# A nanobody against a Streptomyces STAS domain protein

The target, a STAS domain-containing protein from *Streptomyces zhihengii*: MCEQTVPKAQDTMALAGFPLPQEPVLDAYTEHGVQVLILYGDADHTHRTTLEAAFTAAWATGRRLVVDVTQLTYADETLHGLLLTTRTHTRLVLSGTLPPVLRDRIDIAGTERFLPTAPSITAAITLIRDMP

The starting nanobody: QVQLQESGGGLVQAGGSLRLSCAASGRSFRDYIMGWFRQAPGKEREFVATVFPFSGNTVYADFVKGRFTLSRDNAKNMVYLQMNSLKPEDTAVYYCGANDIRYVRSNDPSGVYWGQGTQVTVSS

In silico complex, binder last:
Amino acid sequence: MCEQTVPKAQDTMALAGFPLPQEPVLDAYTEHGVQVLILYGDADHTHRTTLEAAFTAAWATGRRLVVDVTQLTYADETLHGLLLTTRTHTRLVLSGTLPPVLRDRIDIAGTERFLPTAPSITAAITLIRDMP
Amino acid sequence: QVQLQESGGGLVQAGGSLRLSCAASGRSFRDYIMGWFRQAPGKEREFVATVFPFSGNTVYADFVKGRFTLSRDNAKNMVYLQMNSLKPEDTAVYYCGANDIRYVRSNDPSGVYWGQGTQVTVSS
């Protein structure tokens, strides 16, 4: 809620940031008939309500879902569960690589096969549109 | 790598209106969070409004809510700030800014770009 104080002109031109939405949802939109959800920061249990609202809204579109995870710093089983639940609603592709802790848990749980990945949003959209 | 040019500033009576424009050149305009900031003499630069690249969602500072409307035109690489019901305290240099949505969590200043500014003066 607090607007970030803009530094003096020289510092401002080098370092000023924009106000961002509440973590962990940066943006959500439709492109080429595919719903895209862009995440950032910590996608974990402390943001459960925000995460659940974002995924519920994405599922309600009835479109296939790309979730971009390139800007996540941390994620836990809260996100893991929502990603797996997405499979009961629609096709899912991840854009980018999940943070290491969750990747390790996915490897142990053997759920990687349900979470296909692509290196970018553009690649993920191409992949998901070609899925049966 | 994006260059920004503001226009539309000027002198206006209190209660009047102005429309600021920001023309962006360079690649990937559609990937930038675009915004307006302002700086009055002797004050720090402050946030006015932003618009997100894909959703088109807008955020306004509390002091301008209801008086200003921000929009973007990705086809023309333009951002507009419609300023209505202007007050003398709105007098400032208004800056267009761009922040690459792909790099928002880094504090890398190379992902943030600013225009030269356009003066808005609201007389009593």

The site spanned target loops and strands. Target Phe18 and Pro19 lay against the nanobody's framework and neighbouring CDR residues. CDR2 met target Pro21, Asp27, Tyr29 and Ile38, while CDR3 reached target Leu20, Leu26 and Gln71. Numbering is sequential along each chain and follows no antibody scheme. All structures and binding changes were computed, not measured.

## Variant 1

Mutating phenylalanine 54 to leucine and glycine 97 to arginine greatly diminished predicted affinity. Binder Phe54 had rested on target Tyr29 and Ile38, and Gly97 had grazed target Phe18. No reliable pose emerged, possibly because arginine needed far more room than glycine.

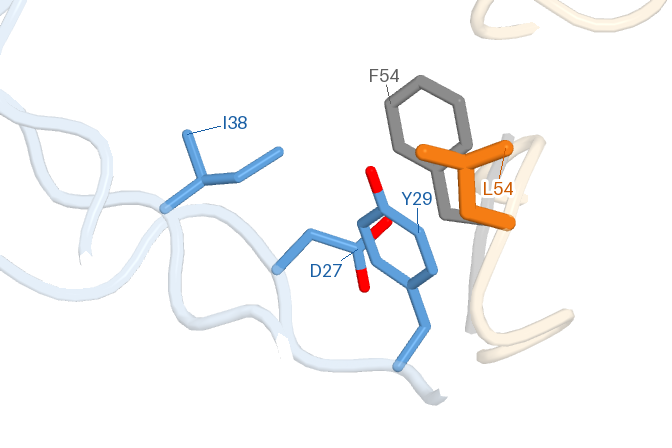
Phenylalanine 54 to leucine beside target Asp27, Tyr29 and Ile38, with the old side chain gray, the new orange and target residues blue. Dashes in these pictures mark polar contacts in a single prediction; the text goes by what most predictions agree on, which may be fewer bonds.

## Variant 2

For this binder, changing valine 104 and arginine 105 to serine severely hindered modelled binding. Valine had covered target Leu20 and Leu26, and arginine had lain against target Gln71 and Thr73. The variant could not be placed confidently; small polar serines probably replaced that packing poorly.

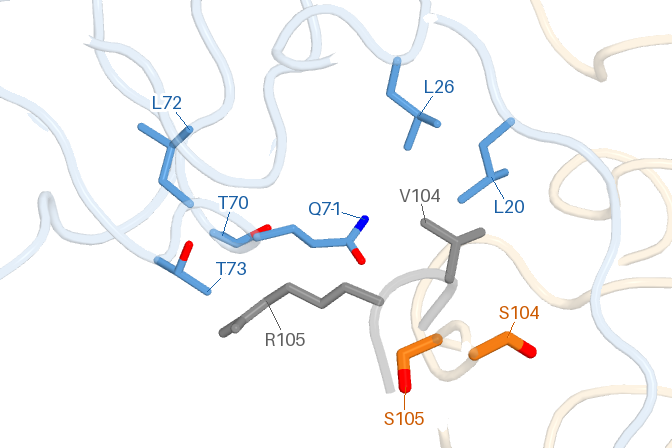
Serines 104 and 105, overlaid on the earlier pose, near target Leu20, Leu26, Gln71 and Thr73.

## Variant 3

With asparagine 99 to arginine and arginine 102 to tryptophan, the modelled complex seemed more tightly bound. Binder Arg99 kept asparagine's contact with target Phe18, hydrogen-bonded to its backbone and reached target Leu20. Where Arg102 had only brushed target Gln71, tryptophan lay against target Ile38, Asp68, Gln71 and Ile121.

A longer hydrogen-bond donor and a broad aromatic ring could each have contributed. This variant became the working design.

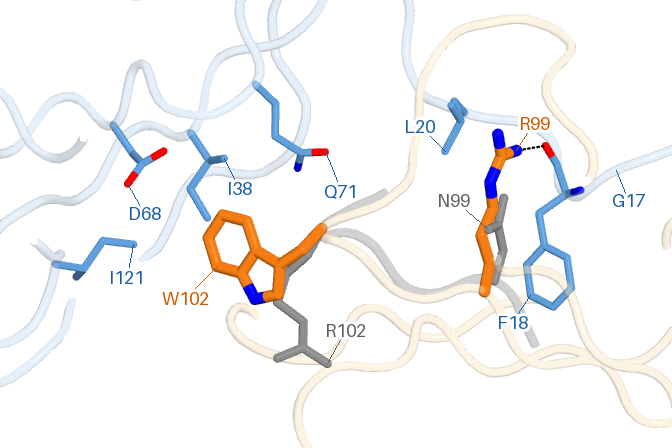
Asparagine 99 to arginine and arginine 102 to tryptophan among target Phe18, Leu20, Ile38, Asp68, Gln71 and Ile121.

## Variant 4

Given glycine 35 to tyrosine and threonine 50 to valine, the working design was expected to bind far worse. Glycine had bordered target Phe18, and threonine had pressed against it. No dependable pose was found, perhaps because tyrosine occupied the space that the target ring needed.

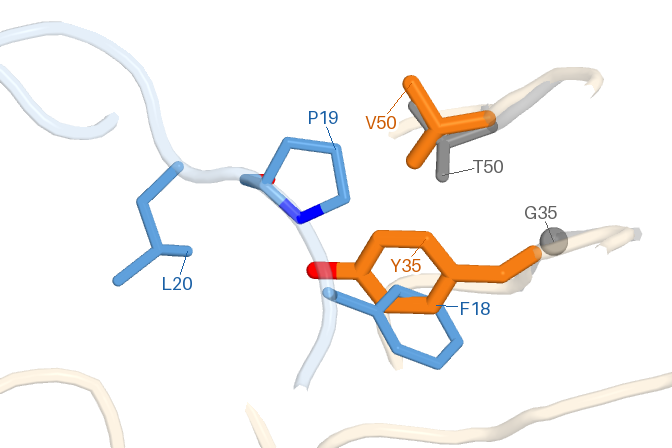
Glycine 35 to tyrosine and threonine 50 to valine, overlaid on the earlier pose, near target Phe18, Pro19 and Leu20.

## Variant 5

Methionine 34 to leucine with valine 104 to leucine diminished computed affinity. Binder Leu104 kept valine's contacts except that with target Tyr40, and position 34 lost a marginal touch on target Phe18. Binder Arg99 lost its hydrogen bond and its contact with target Leu20, while binder Val112 left Phe18. The longer side chain at 104 may have unsettled CDR3.

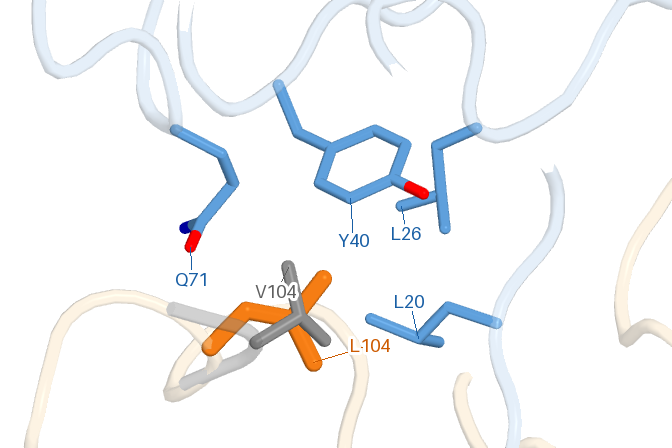
Valine 104 to leucine beside target Leu20, Leu26, Tyr40 and Gln71.

## Variant 6

Serine 55 to tyrosine with valine 104 to phenylalanine strongly hindered predicted binding. Serine had hydrogen-bonded to target Asp27, and valine had fitted among target Leu20, Leu26 and Tyr40. Either ring may have been too bulky, though no trustworthy pose was available to show it.

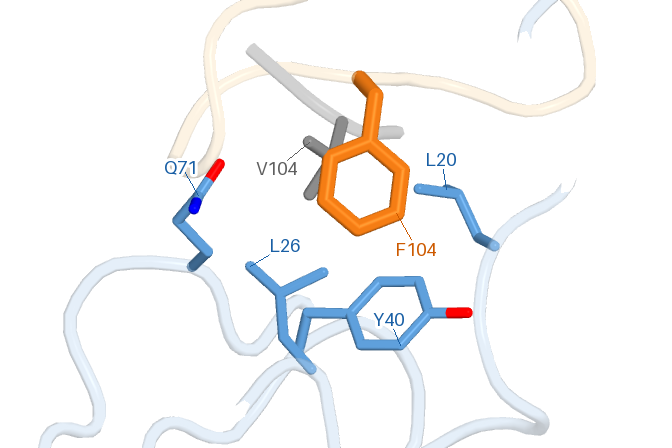
Valine 104 to phenylalanine, overlaid on the earlier pose, near target Leu20, Leu26, Tyr40 and Gln71.

## Variant 7

With phenylalanine 54 to methionine and asparagine 107 to serine, the predicted complex seemed about as tightly bound. Methionine kept target Tyr29 but lost Ile38, and serine gave up a faint contact with target Leu15. Binder Phe52 gained target Leu26, while binder Val112 lost target Phe18. A flexible hydrophobic chain apparently sufficed at 54, but neither mutation was retained.

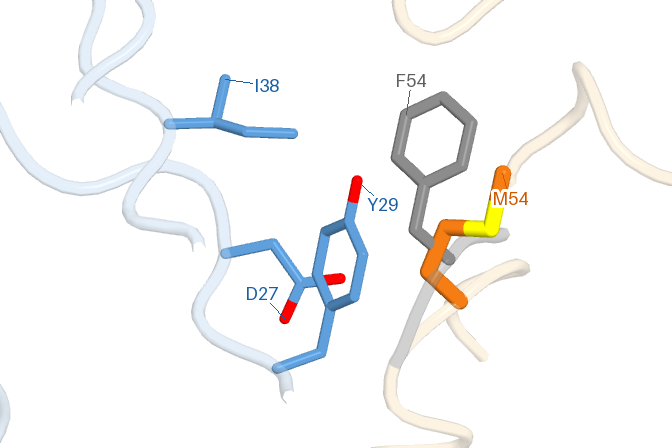
Phenylalanine 54 to methionine beside target Asp27, Tyr29 and Ile38.

## Variant 8

Given tyrosine 103 to serine and arginine 105 to asparagine, the nanobody was predicted to bind better. Position 103 kept its backbone hydrogen bond to target Gln71, which required no ring. Binder Arg105 had by now no stable contact, whereas asparagine bonded to the backbone of target Gln71 and touched Thr73. Its short amide plausibly suited this loop. Both mutations entered the working design.

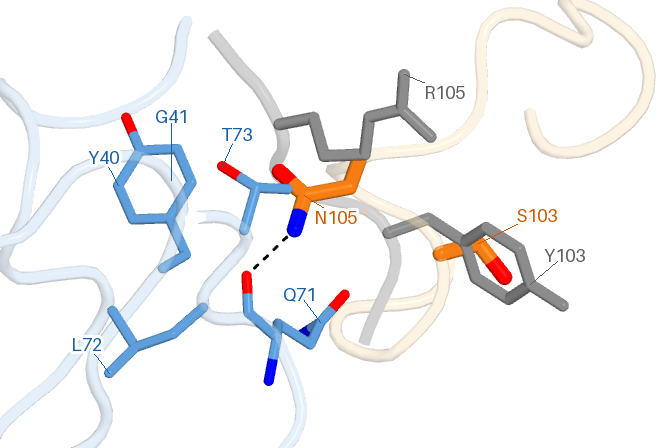
Tyrosine 103 to serine and arginine 105 to asparagine near target Tyr40, Gln71 and Thr73.

## Variant 9

Phenylalanine 52 to tryptophan with serine 55 to arginine sharply reduced predicted affinity. Phenylalanine had lain against target Pro21 and Asp27, with serine bonded to the latter. Although arginine can pair with aspartate, no convincing pose formed, suggesting crowding.

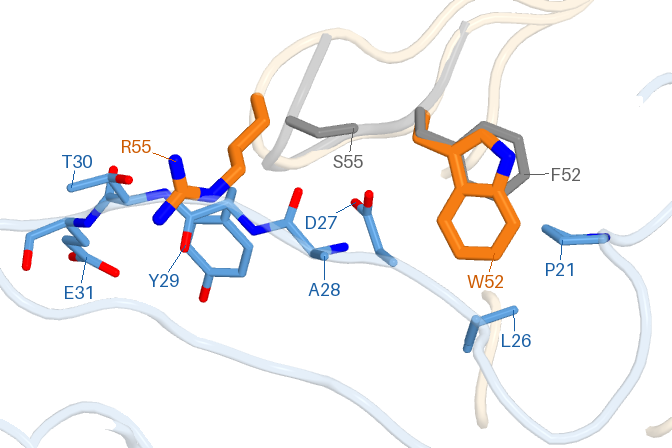
Phenylalanine 52 to tryptophan and serine 55 to arginine, overlaid on the earlier pose, near target Pro21, Asp27 and Tyr29.

## Variant 10

For this binder, alanine 98 to isoleucine with valine 104 to tyrosine greatly hindered computed binding. Tyrosine kept valine's contacts, reached target Pro21 and bonded to the backbone of target Pro19; position 98 still only grazed target Phe18. However, binder Trp102 lost target Asp68, and binder Ser103 lost its bond to target Gln71. Local gains apparently failed to offset disturbance elsewhere in CDR3.

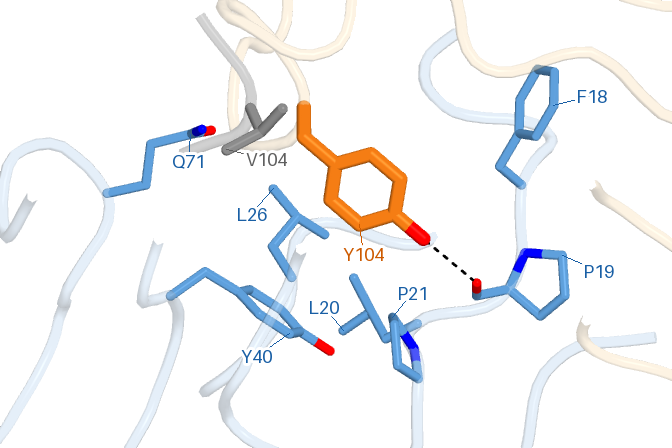
Valine 104 to tyrosine among target Pro19, Leu20, Pro21, Leu26, Tyr40 and Gln71.

## Variant 11

With phenylalanine 52 to tyrosine and valine 59 to glycine, the modelled complex seemed far more loosely bound. Its pose was uncertain. The added hydroxyl may have fitted poorly where phenylalanine met target Pro21 and Asp27. Valine had made no lasting target contact, but glycine could have loosened CDR2.

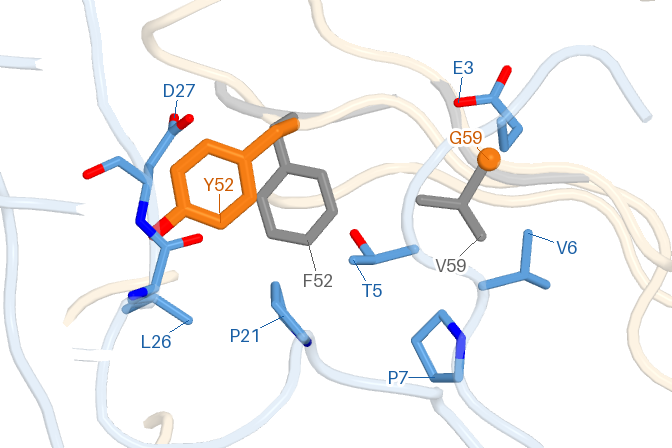
Phenylalanine 52 to tyrosine and valine 59 to glycine, overlaid on the earlier pose, near target Val6, Pro21 and Asp27.

## Variant 12

Given serine 55 to tyrosine and tryptophan 102 to glutamine, the nanobody was expected to bind much worse. It had no reliable pose. The mutations removed both the small hydrogen-bond partner of target Asp27 and the ring covering target Ile38 and Ile121, and either loss could have mattered.

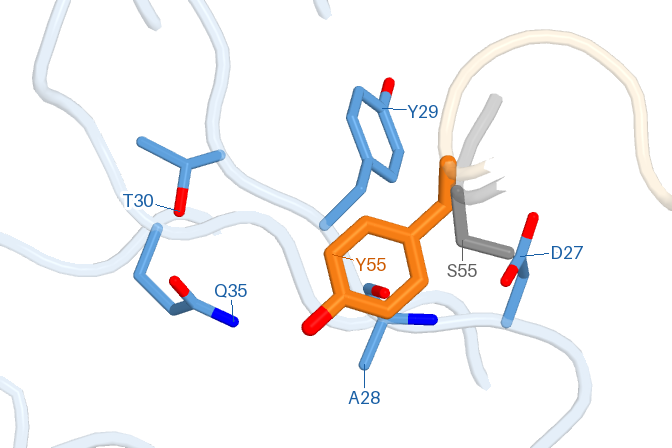
Serine 55 to tyrosine, overlaid on the earlier pose, near target Asp27, Ala28 and Tyr29.

## Variant 13

Valine 59 to threonine with isoleucine 101 to valine greatly lowered modelled affinity. Isoleucine had contacted target Leu26 and made a backbone hydrogen bond to target Gln71. Its replacement only skimmed target Ile38, Tyr40 and Gln71, and threonine brushed target Pro21 and Val25.

The pose shifted, bringing framework residues onto target Met13 and parting binder Asn105 from target Thr73. Isoleucine's extra carbon may have helped seat CDR3.

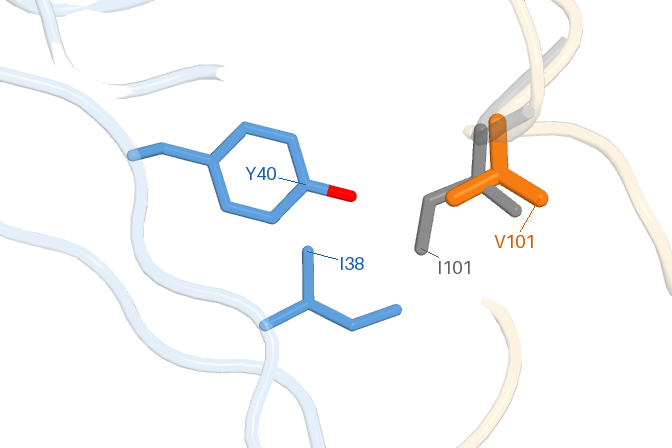
Isoleucine 101 to valine near target Ile38 and Tyr40, with the old binder laid onto the new pose.

## Variant 14

Phenylalanine 52 to leucine with asparagine 57 to arginine helped predicted binding. Leucine preserved the packing against target Pro21 and Asp27, while position 57 traded glancing contacts with target Asp27 and Ala28 for one with Pro21. The pose shifted, but the contacts did not explain the gain. Both mutations joined the working design.

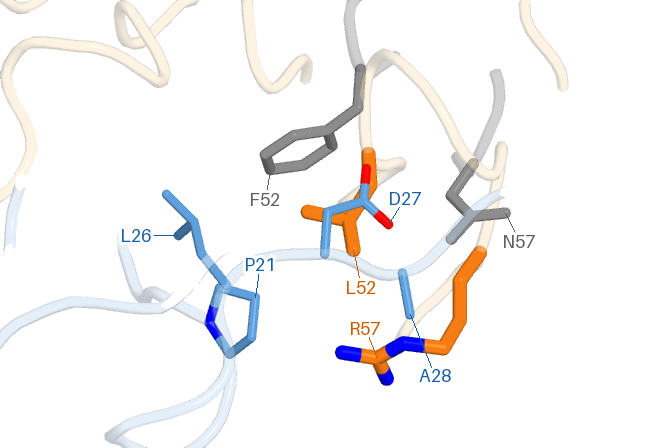
Phenylalanine 52 to leucine and asparagine 57 to arginine near target Pro21, Leu26, Asp27 and Ala28.

## Variant 15

With leucine 52 to glycine and alanine 98 to leucine, the computed complex seemed much more loosely bound. No credible pose remained. Glycine removed the side chain that had met target Pro21 and Asp27, and leucine at 98 may have distorted the base of CDR3 near target Phe18.

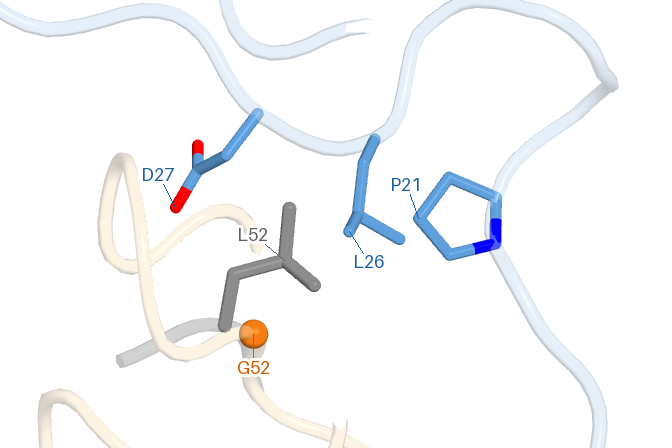
Leucine 52 to glycine, overlaid on the earlier pose, near target Pro21, Leu26 and Asp27.

## The final design and the target's preferences

The best design was variant 14, which also carried the mutations of variants 3 and 8: QVQLQESGGGLVQAGGSLRLSCAASGRSFRDYIMGWFRQAPGKEREFVATVLPFSGRTVYADFVKGRFTLSRDNAKNMVYLQMNSLKPEDTAVYYCGARDIWSVNSNDPSGVYWGQGTQVTVSS

It was predicted to bind far better than the starting nanobody, through a confidently modelled interface.

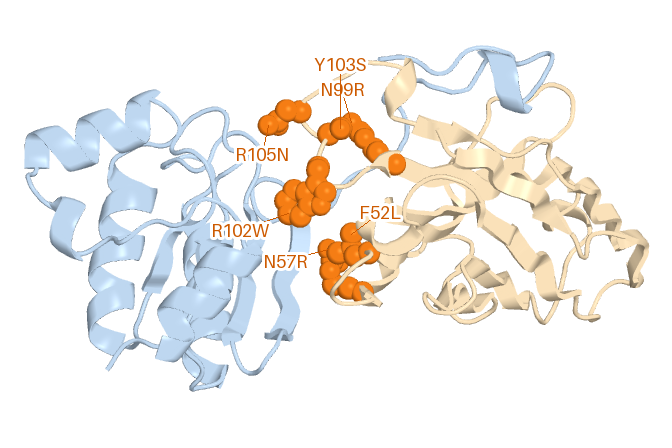
The final complex, with the target pale blue, the binder pale orange and side chains differing from the start as orange spheres.

Because mutations came in pairs, preferences at single positions remained inferences. The predictions favored a largely hydrophobic cradle for target Phe18 and Pro19, built from binder Ile33, Phe37, Phe47, Thr50, Val112 and Trp114, with Arg99 reaching the target backbone.

In CDR3 they favored isoleucine at 101, a broad aromatic at 102, compact valine at 104 and small polar residues at 103 and 105, with hydrogen bonds converging on target Gln71. In CDR2 they favored a medium hydrophobic residue at 52, phenylalanine or methionine at 54, and serine at 55 facing target Asp27.

They disfavored variants with added bulk at binder positions 35, 55, 97 or 98, with tryptophan, tyrosine or glycine at 52, with a shorter side chain at 101, or with any tested replacement of Val104.